Designing an antibody Fv against 4a-hydroxytetrahydrobiopterin dehydratase

The target is 4a-hydroxytetrahydrobiopterin dehydratase from Gammaproteobacteria.

Target sequence: MTTHWTEVGNPPRMEARFDFDSYDELSQFLDRAAALSEERDVHADMSFDRQSVRMKLHAPSREEGFTEGQQGLAAALERLASGETA

Starting Fv, with VH and VL each numbered sequentially: VH: EVQLVESGGGLVQPGKSLKLSCEASGFTSNAYYSHWVRQAPGRGLESVAYITSDGGSTKYADAVKGRFTVSRDNAKNLLFLQMNILKSEDTAMYYCARGKYFFRYWGQGTMVTVSS VL: DIQMTQSPSSLPASLGDRVTINCQASQDIDLYVNWYQQKPGKAPKLLIYYAGLLADGVPSRFSGSGSGRDSSFTISSLESEDIGSYYCQQAKSSQATFGPGTKLEIK

Folding the sequences together gives this model.
């Protein structure tokens, strides 16, 4: 499985693009992703395009980097996108 | 196939209470934001309440704050709307809907009529 | 709360017409606007999400555009099955709000 997350910028941010074969798959992913975000109280910036979603997580500062919660959310979303149960 | 079915509507006198249910079937998980949306006869759509997937947060329209309570039982695939101190202006078709960013899934509605 | 307005409230049109419905939010909602069709006696149906994205199975004669406070919905060539009411809805905040609706009638 290839990770969807890449790290860019200064201060750093993580970005991911998730692509789906159908609108129904996108819709189900988005609702499940929202539940994971709610559970962890960590929320990514989102933008939609066709049957895809791009997500961004911004590190609080260069010195601190990504929080444990942000890293946990990114990993959970990666598992969700790969078809694993989170 | 996924489905939402509302129930519990009916004719009720002002000041009384009624509890609506929405049963979900065919979904692979209950991790969805859920909404109650109502429509008075001949009128437009009005969002009434929502509840987050785990039930940890709720929000209400001003017109129903303090009178209505949304809740869910994820083990039973149920969403509820407890409606207290009903008023004639609460007369409407009540829909349940699912979706965080757009309402992909809707039930067919249950009618609530509040009349003397 | 974010309030939505919608114009026109009633829209008589002829088959084959290009029909445009406008929606305005009380504050910036970016691209977070959706459009629903409601046929008489039926539940609403999602047509357009995120300002301009077509929901699965929706005919290509339907389109949407807009950003910020202003958005629009267009039917490129009106067909008889398009009668009904149309609602915009903001999804910027978690508490959704709908426009007042546009009743589309075929003349």
């Amino acid at each position: 499985m290839t990770t969807h997350w890449t790290e860019v910028g200064n201060p750093p941010r993580m970005e991911a693009r998730f692509d789906f074969d159908s609108y129904d798959e996108l819709s189900q992913f988005l609702d499940r992703a929202a539940a994971l975000s709610e559970e962890r109280d960590v929320h990514a910036d989102m933008s939609f395009d066709r049957q895809s979603v791009r997500m961004k997580l911004h590190a609080p500062s260069r010195e601190e980097g990504f929080t444990e919660g942000q890293q946990g959310l990114a990993a959970a979303l990666e598992r969700l996108a790969s078809g694993e149960t989170a | 196939e996924v489905q939402l079915v509302e129930s519990g509507g009916g004719l009720v006198q002002p000041g009384k209470s009624l509890k609506l249910s929405c049963e979900a079937s065919g979904f692979t998980s209950n991790a969805y934001y859920s909404h109650w949306v109502r429509q008075a006869p001949g009128r437009g759509l009005e969002s009434v309440a929502y509840i987050t997937s785990d039930g940890g947060s709720t929000k209400y329209a001003d017109a129903v704050k303090g009178r209505f309570t949304v809740s869910r039982d994820n083990a039973k695939n149920l969403l509820f709307l407890q409606m207290n101190i009903l008023k004639s202006e609460d007369t409407a078709m009540y829909y349940c809907a699912r979706g965080k960013y757009f309402f992909r899934y809707w039930g067919q509605g249950t009618m609530v009529t509040v009349s003397s | 709360d974010i309030q939505m307005t919608q114009s026109p409230s009633s829209l008589p049109a002829s088959l084959g017409d290009r029909v445009t419905i406008n929606c305005q939010a009380s504050q910036d909602i970016d691209l977070y606007v959706n459009w629903y069709q409601q046929k008489p006696g039926k539940a609403p149906k999602l047509l357009i999400y995120y300002a301009g994205l077509l929901a699965d199975g929706v005919p290509s004669r339907f389109s949407g555009s807009g950003s910020g406070r202003d958005s629009s919905f267009t039917i490129s060539s009106l067909e008889s099955e398009d009668i009904g009411s149309y609602y915009c809805q903001q999804a910027k905040s978690s508490q959704a709000t709908f426009g007042p609706g546009t009743k589309l009638e075929i003349k």

All structures and binding changes described here are computed predictions, not experimental observations.

The first design is VH A31G + VH F102L. VH Ala31, in CDR-H1, grazes target Asp31 and Arg32, while VH Phe102, in CDR-H3, rests against target Tyr23, Leu30 and Phe48. Do these replacements improve the predicted affinity? No, it drops, and the starting Fv remains the parent sequence. The model cannot place the variant reliably. Leucine may fill the hydrophobic patch less well than a ring, or glycine may loosen CDR-H1.

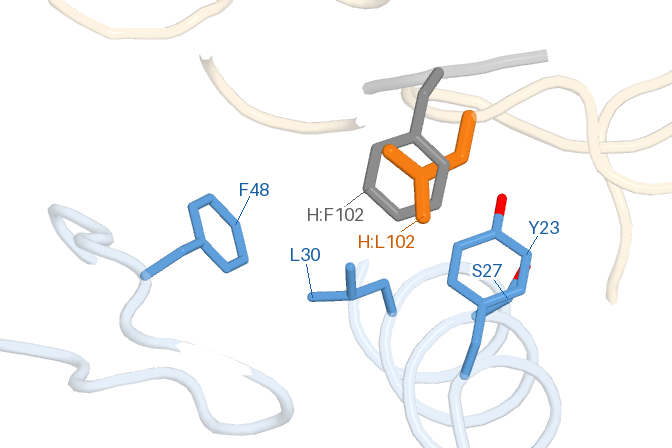
VH F102L near target Tyr23, Leu30 and Phe48, with the old side chain in gray, the new one in orange and target residues in blue. In every panel, a dashed line is a polar contact in that particular model; the text counts only contacts that most of the models share.

Next comes VL Y49P + VL D56T. The framework residue VL Tyr49 lies against target Tyr23 and Phe48 and hydrogen-bonds to the backbone of Arg50. VL Asp56, in CDR-L2, also meets target Tyr23. Would this be a stronger or a weaker candidate? Far weaker, the prediction suggests, with no dependable binding mode. Proline removes the aromatic ring and could distort the backbone leading into CDR-L2, although the threonine may contribute too.

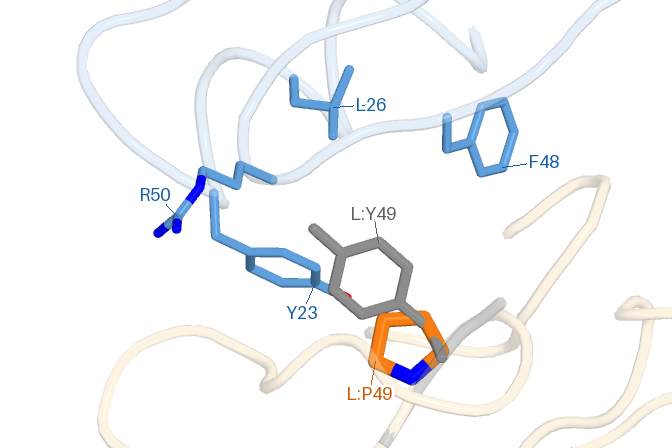
VL Y49P, overlaid on the parent's pose, with target Tyr23, Phe48 and Arg50.

In VH T52L + VH F102V + VL Y32L, the CDR-H3 phenylalanine changes along with VH Thr52, which brushes target Glu38 from CDR-H2, and VL Tyr32, which hydrogen-bonds from CDR-L1 to the backbone of target Met46. Which is predicted to bind more tightly, this design or the parent sequence? The parent, by a wide margin. The variant's placement is uncertain. Losing two aromatic side chains at once plausibly costs too much contact surface.

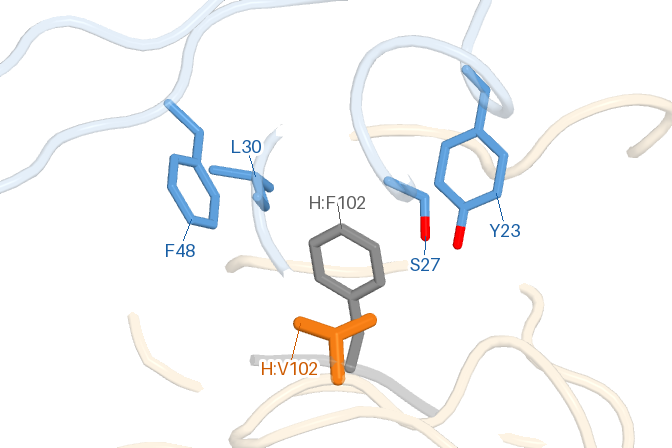
VH F102V, overlaid on the parent's pose, with target Tyr23, Leu30 and Phe48.

The design VH A31G + VH D54N + VH F102P revisits both positions from the first design and alters VH Asp54, a CDR-H2 residue with no lasting target contact. Does predicted binding get worse or better? Worse, most likely, and no clear complex emerges. Proline may bend CDR-H3 while giving up the ring's contacts, but the glycine is shared with the first design and is also a suspect.

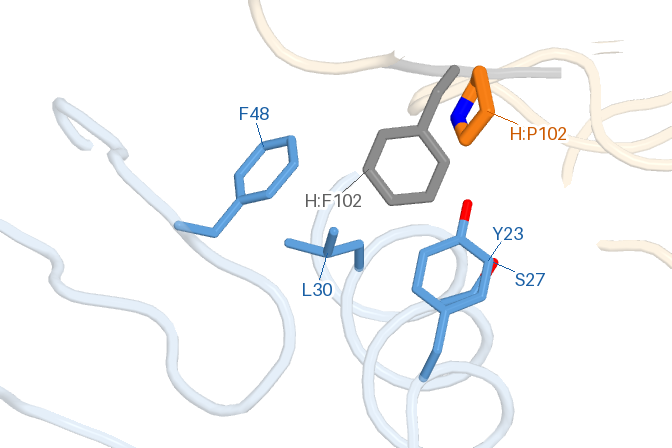
VH F102P with target Tyr23, Leu30 and Phe48.

Now consider VH D54L + VH Y101W + VL Y50F. Besides VH Asp54, this alters VH Tyr101 in CDR-H3, which nestles against target Leu30, Met46 and Phe48, and VL Tyr50 in CDR-L2, which covers target Ser47 and Phe48. Is it likely to strengthen binding? No, it is predicted to weaken it greatly, and the model settles on no pose. Tryptophan may be too bulky, or the VL hydroxyl may matter. Keeping a side chain aromatic is no guarantee of fit.

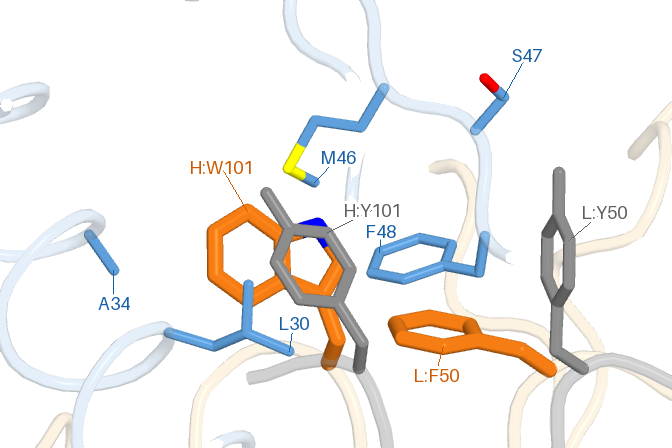
VH Y101W + VL Y50F with target Leu30, Ala34, Met46, Ser47 and Phe48.

The next design is VH D54N + VH K100R + VH Y105F. VH Asp54 has no stable partner. In CDR-H3, VH Lys100 touches target Ala34 and hydrogen-bonds through its backbone to Asp31, while VH Tyr105 skims target Asp24 and Ser27. Does computed affinity improve? Yes, greatly, and this becomes the parent sequence.

VH Asn54 hydrogen-bonds to target Glu39. VH Arg100 keeps the lysine's contacts and also leans on target Asp31, while VH Phe105 makes no persistent contact. VH Tyr50 and Ser57 gain hydrogen bonds to target Glu38, though VL Tyr49 loses its bond to target Arg50. Removing a negative charge probably lets CDR-H2 approach the acidic helix. Still, D54N also appeared in a poorer design, and no replacement here is tested alone.

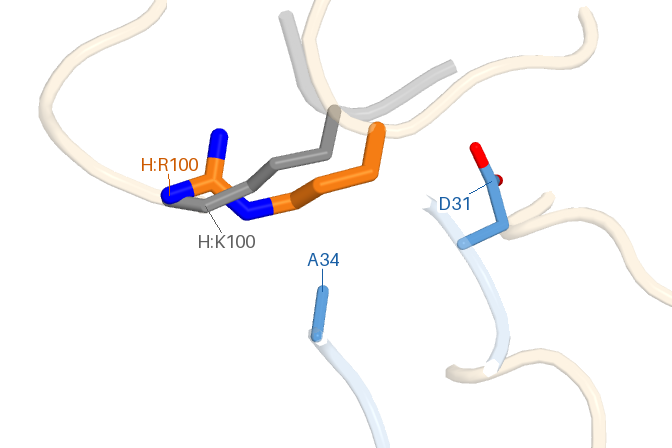
VH K100R with target Asp31 and Ala34.

Both replacements in VH S53N + VH S57I lie in CDR-H2. VH Ser53 just reaches target Ala35, and VH Ser57 sits against target Glu38 and hydrogen-bonds to it. Is this a stronger or a weaker candidate? Stronger, by prediction, and both replacements are carried forward. VH Asn53 lightly touches target Arg32 and Ala35. VH Ile57 gives up the hydrogen bond but lies across target Glu38 and Glu39. Glutamates have nonpolar stems, and covering them may repay the lost bond.

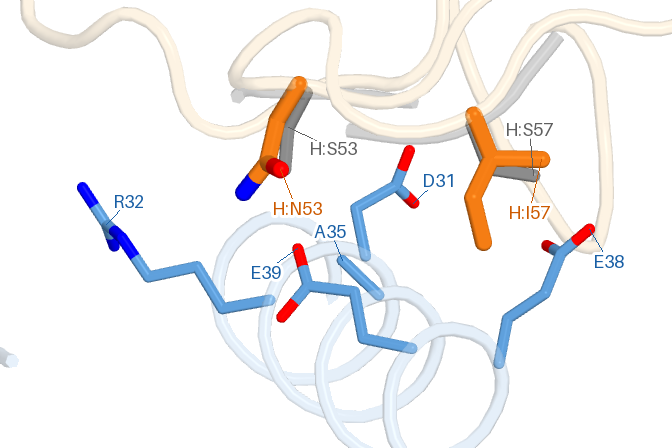
VH S53N + VH S57I with target Arg32, Ala35, Glu38 and Glu39.

The design VH G56R + VL Q95F changes residues in CDR-H2 and CDR-L3, neither of which holds a contact with the target. Which binds more tightly in the model, variant or parent? Neither; they look about equivalent, so the parent sequence stays. VH Arg56 forms a salt bridge with target Glu39, and VH Lys59 gains one with Glu38, while VL Phe95 finds no partner. Exposed salt bridges may yield little because the charges must shed water to pair.

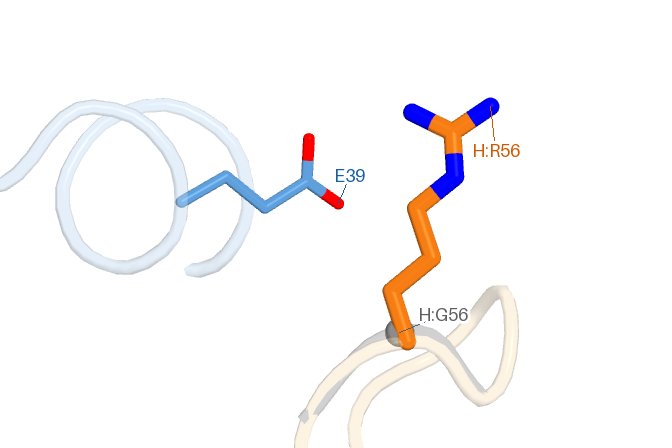
VH G56R with target Glu39.

Next is VH Y33V + VH G99R + VL Y50L. In the current parent, VH Tyr33 of CDR-H1 lies along target Asp31, Ala34 and Ala35, hydrogen-bonding to these and to Glu38. VH Gly99 in CDR-H3 grazes target Asp31. VL Tyr50 covers target Ser47 and Phe48 and bonds to the Met46 backbone. Does predicted binding get worse or better? Much worse, and the Fv adopts a different pose. VH Val33 brushes target Ser82 and Gly83, VH Arg99 bonds to the Gly83 backbone, and VL Leu50 meets target Gln28 and Asp31. Losing both tyrosines while crowding a glycine site probably undoes the original fit.

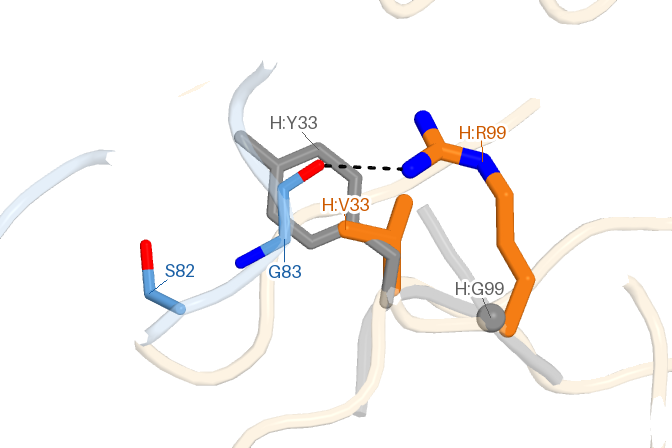
VH Y33V + VH G99R with target Ser82 and Gly83, with the parent overlaid on the variant's pose.

In VH Y32F + VH Y101W + VL Y32L, three tyrosines change. VH Tyr32 in CDR-H1 contacts target Ser27, Gln28 and Asp31, VH Tyr101 contacts target Leu30, Ala34 and Met46, and VL Tyr32 contacts target Met46. Is this likely to strengthen binding? No, the model predicts a large loss and offers no trustworthy pose. VH Y101W and VL Y32L have each appeared in another much poorer design, which casts suspicion on both without convicting either.

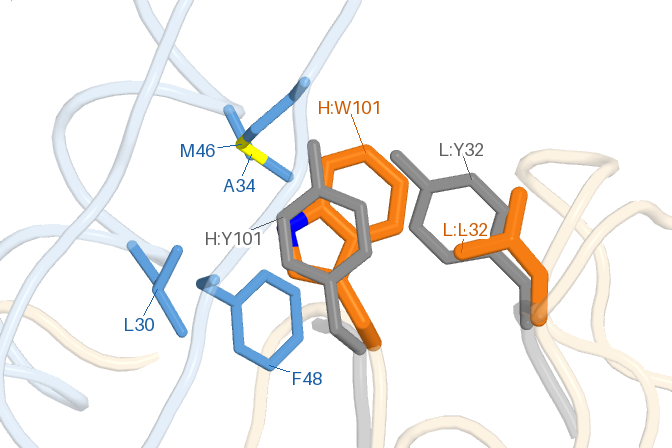
VH Y101W + VL Y32L, overlaid on the parent's pose, with target Leu30, Ala34, Met46 and Phe48.

The design VH G99Y + VH R104W + VL L53R alters the CDR-H3 glycine beside target Asp31 and two residues with fuller contacts. VH Arg104, also in CDR-H3, touches target Tyr23, forms a salt bridge with Asp24 and hydrogen-bonds to Ser27. VL Leu53 in CDR-L2 rests on target Phe48 and Asp49. Does predicted affinity improve? No, it falls sharply, and the complex is left unresolved. Two large rings may crowd CDR-H3, and the new VL arginine could sit uncomfortably near target Arg50.

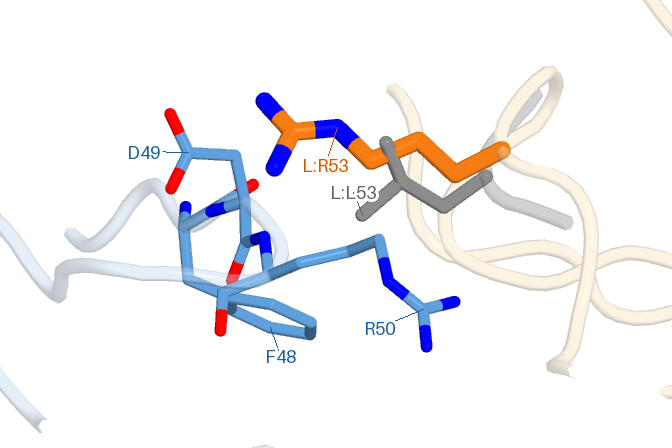
VL L53R, overlaid on the parent's pose, with target Phe48, Asp49 and Arg50.

Now take VH Y33N + VH F102V + VL L53M. It replaces the tyrosine spanning target Asp31 to Glu38, the phenylalanine on target Tyr23, Leu30 and Phe48, and the leucine on target Phe48 and Asp49. Would it be a stronger or a weaker candidate? Neither; it is predicted to be roughly equivalent, and the parent sequence stays.

VH Asn33 holds only target Asp31, VH Val102 keeps only target Phe48, and VL Met53 shifts to target Asp49 and Arg50. Some CDR-L2 contacts disappear, but VH Arg100 gains a salt bridge with target Glu38, VH Thr52 meets target Ala35, and VL Tyr49 bonds to target Arg50. These gains may offset the losses, so neither replaced ring appears indispensable in every setting.

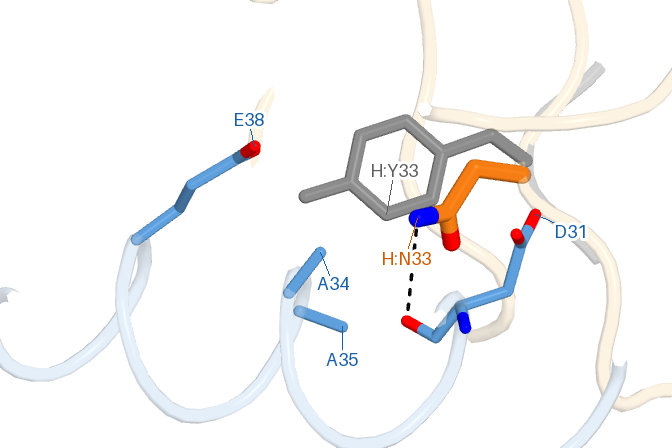
VH Y33N with target Asp31, Ala34, Ala35 and Glu38.

The design VH G56R + VH R104D + VL Y32F changes a glycine without contacts, the arginine engaging target Tyr23, Asp24 and Ser27, and the tyrosine on target Met46. Which is expected to bind more tightly, variant or parent? The variant, which becomes the parent sequence. VH Arg56 again pairs with target Glu39, VH Asp104 hydrogen-bonds to target Tyr23, and VL Phe32 stays on target Met46. The salt bridge to target Asp24 is lost, as are bonds from VH Thr28 and Ser29 to target Gln28. The contacts do not readily explain the gain. G56R was part of a neutral design earlier, so the other replacements may matter.

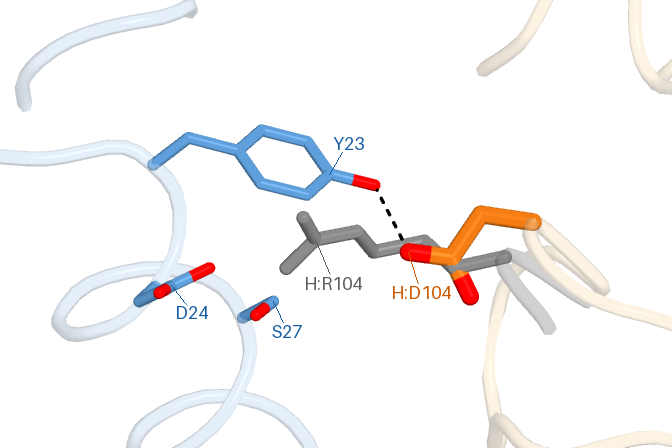
VH R104D with target Tyr23, Asp24 and Ser27.

In VH G99R + VL Y50H + VL S94H, the old residues are the glycine skimming target Asp31, the tyrosine over target Ser47 and Phe48, and a CDR-L3 serine that hydrogen-bonds to target Glu38. Does predicted binding get worse or better? Far worse, with no credible pose. VH position 99 may lack room for arginine despite the nearby acid, and the histidines may not reproduce the old contacts.

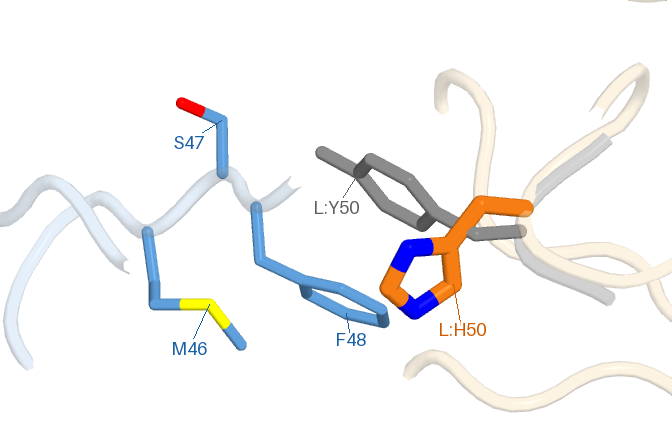
VL Y50H, overlaid on the parent's pose, with target Met46, Ser47 and Phe48.

The design VH N54D + VH G99N + VH D104R restores two starting residues and again alters the glycine near target Asp31. In the parent, VH Asn54 bonds to target Glu39 and VH Asp104 to target Tyr23. Is this likely to strengthen binding? No, it is predicted to weaken it, and the parent sequence stays. VH Asp54 puts a negative charge close to target Glu39, and VH Asn99 grazes target Ser27 and Asp31. VH Arg104 recovers its contacts, including the salt bridge to target Asp24, and the bonds to target Gln28 return, but VH Tyr32 loses target Ser27. Charge repulsion is a plausible cause, though the other replacements may share the blame.

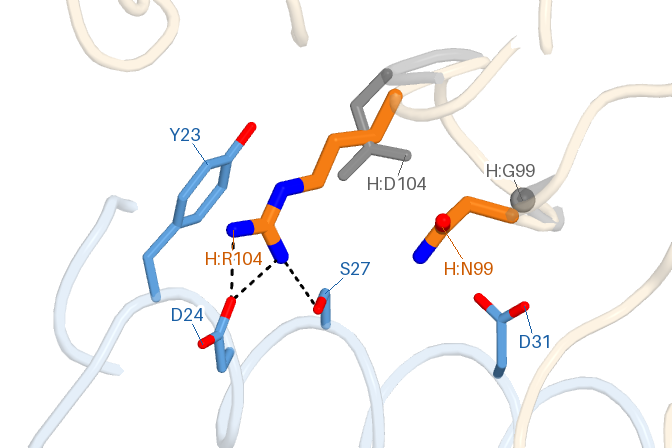
VH G99N + VH D104R with target Tyr23, Asp24, Ser27 and Asp31.

The best design overall carries VH S53N + D54N + G56R + S57I + K100R + R104D + Y105F and VL Y32F. It is predicted to bind far better than the starting Fv, with a confidently modelled interface.

Final Fv: VH: EVQLVESGGGLVQPGKSLKLSCEASGFTSNAYYSHWVRQAPGRGLESVAYITNNGRITKYADAVKGRFTVSRDNAKNLLFLQMNILKSEDTAMYYCARGRYFFDFWGQGTMVTVSS VL: DIQMTQSPSSLPASLGDRVTINCQASQDIDLFVNWYQQKPGKAPKLLIYYAGLLADGVPSRFSGSGSGRDSSFTISSLESEDIGSYYCQQAKSSQATFGPGTKLEIK

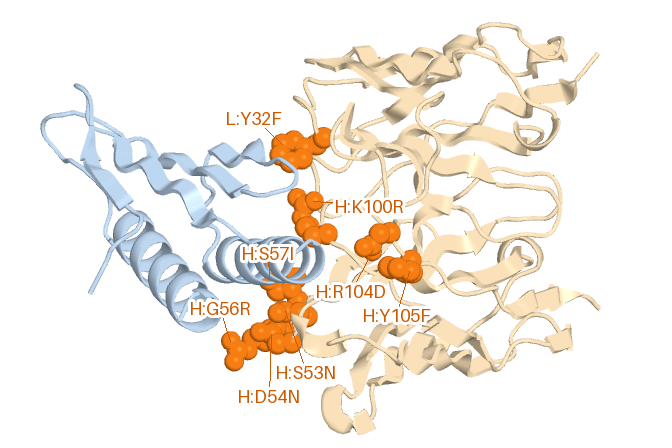
The whole final complex, with the target in pale blue, the Fv in pale orange and side chains that differ from the start as orange spheres.

The predictions favor aromatic and nonpolar cover for target Tyr23, Leu30, Met46 and Phe48, supplied by VH Tyr101 and Phe102 and by VL Phe32, Tyr49, Tyr50 and Leu53. Along the target helix from Ser27 to Glu38, they favor side chains that both pack and hydrogen-bond, as VH Tyr32 and Tyr33 do, with VH Arg100 against Ala34 and bonded through its backbone to Asp31. Target Glu38 and Glu39 suit neutral donors such as VH Tyr50, VH Asn54 and VL Ser94, with VH Ile57 over their stems and VH Arg56 as an optional partner. At VH 104, the best design uses a short aspartate bonded to target Tyr23 and does without a salt bridge to Asp24.

The predictions argue against a negative charge at VH 54, anything larger than glycine at VH 99, tryptophan at VH 101 or 104, proline at VH 102 or VL 49, leucine at VL 32, and replacing VL Tyr50. Each of these was tried only alongside other replacements, so treat them as cautions.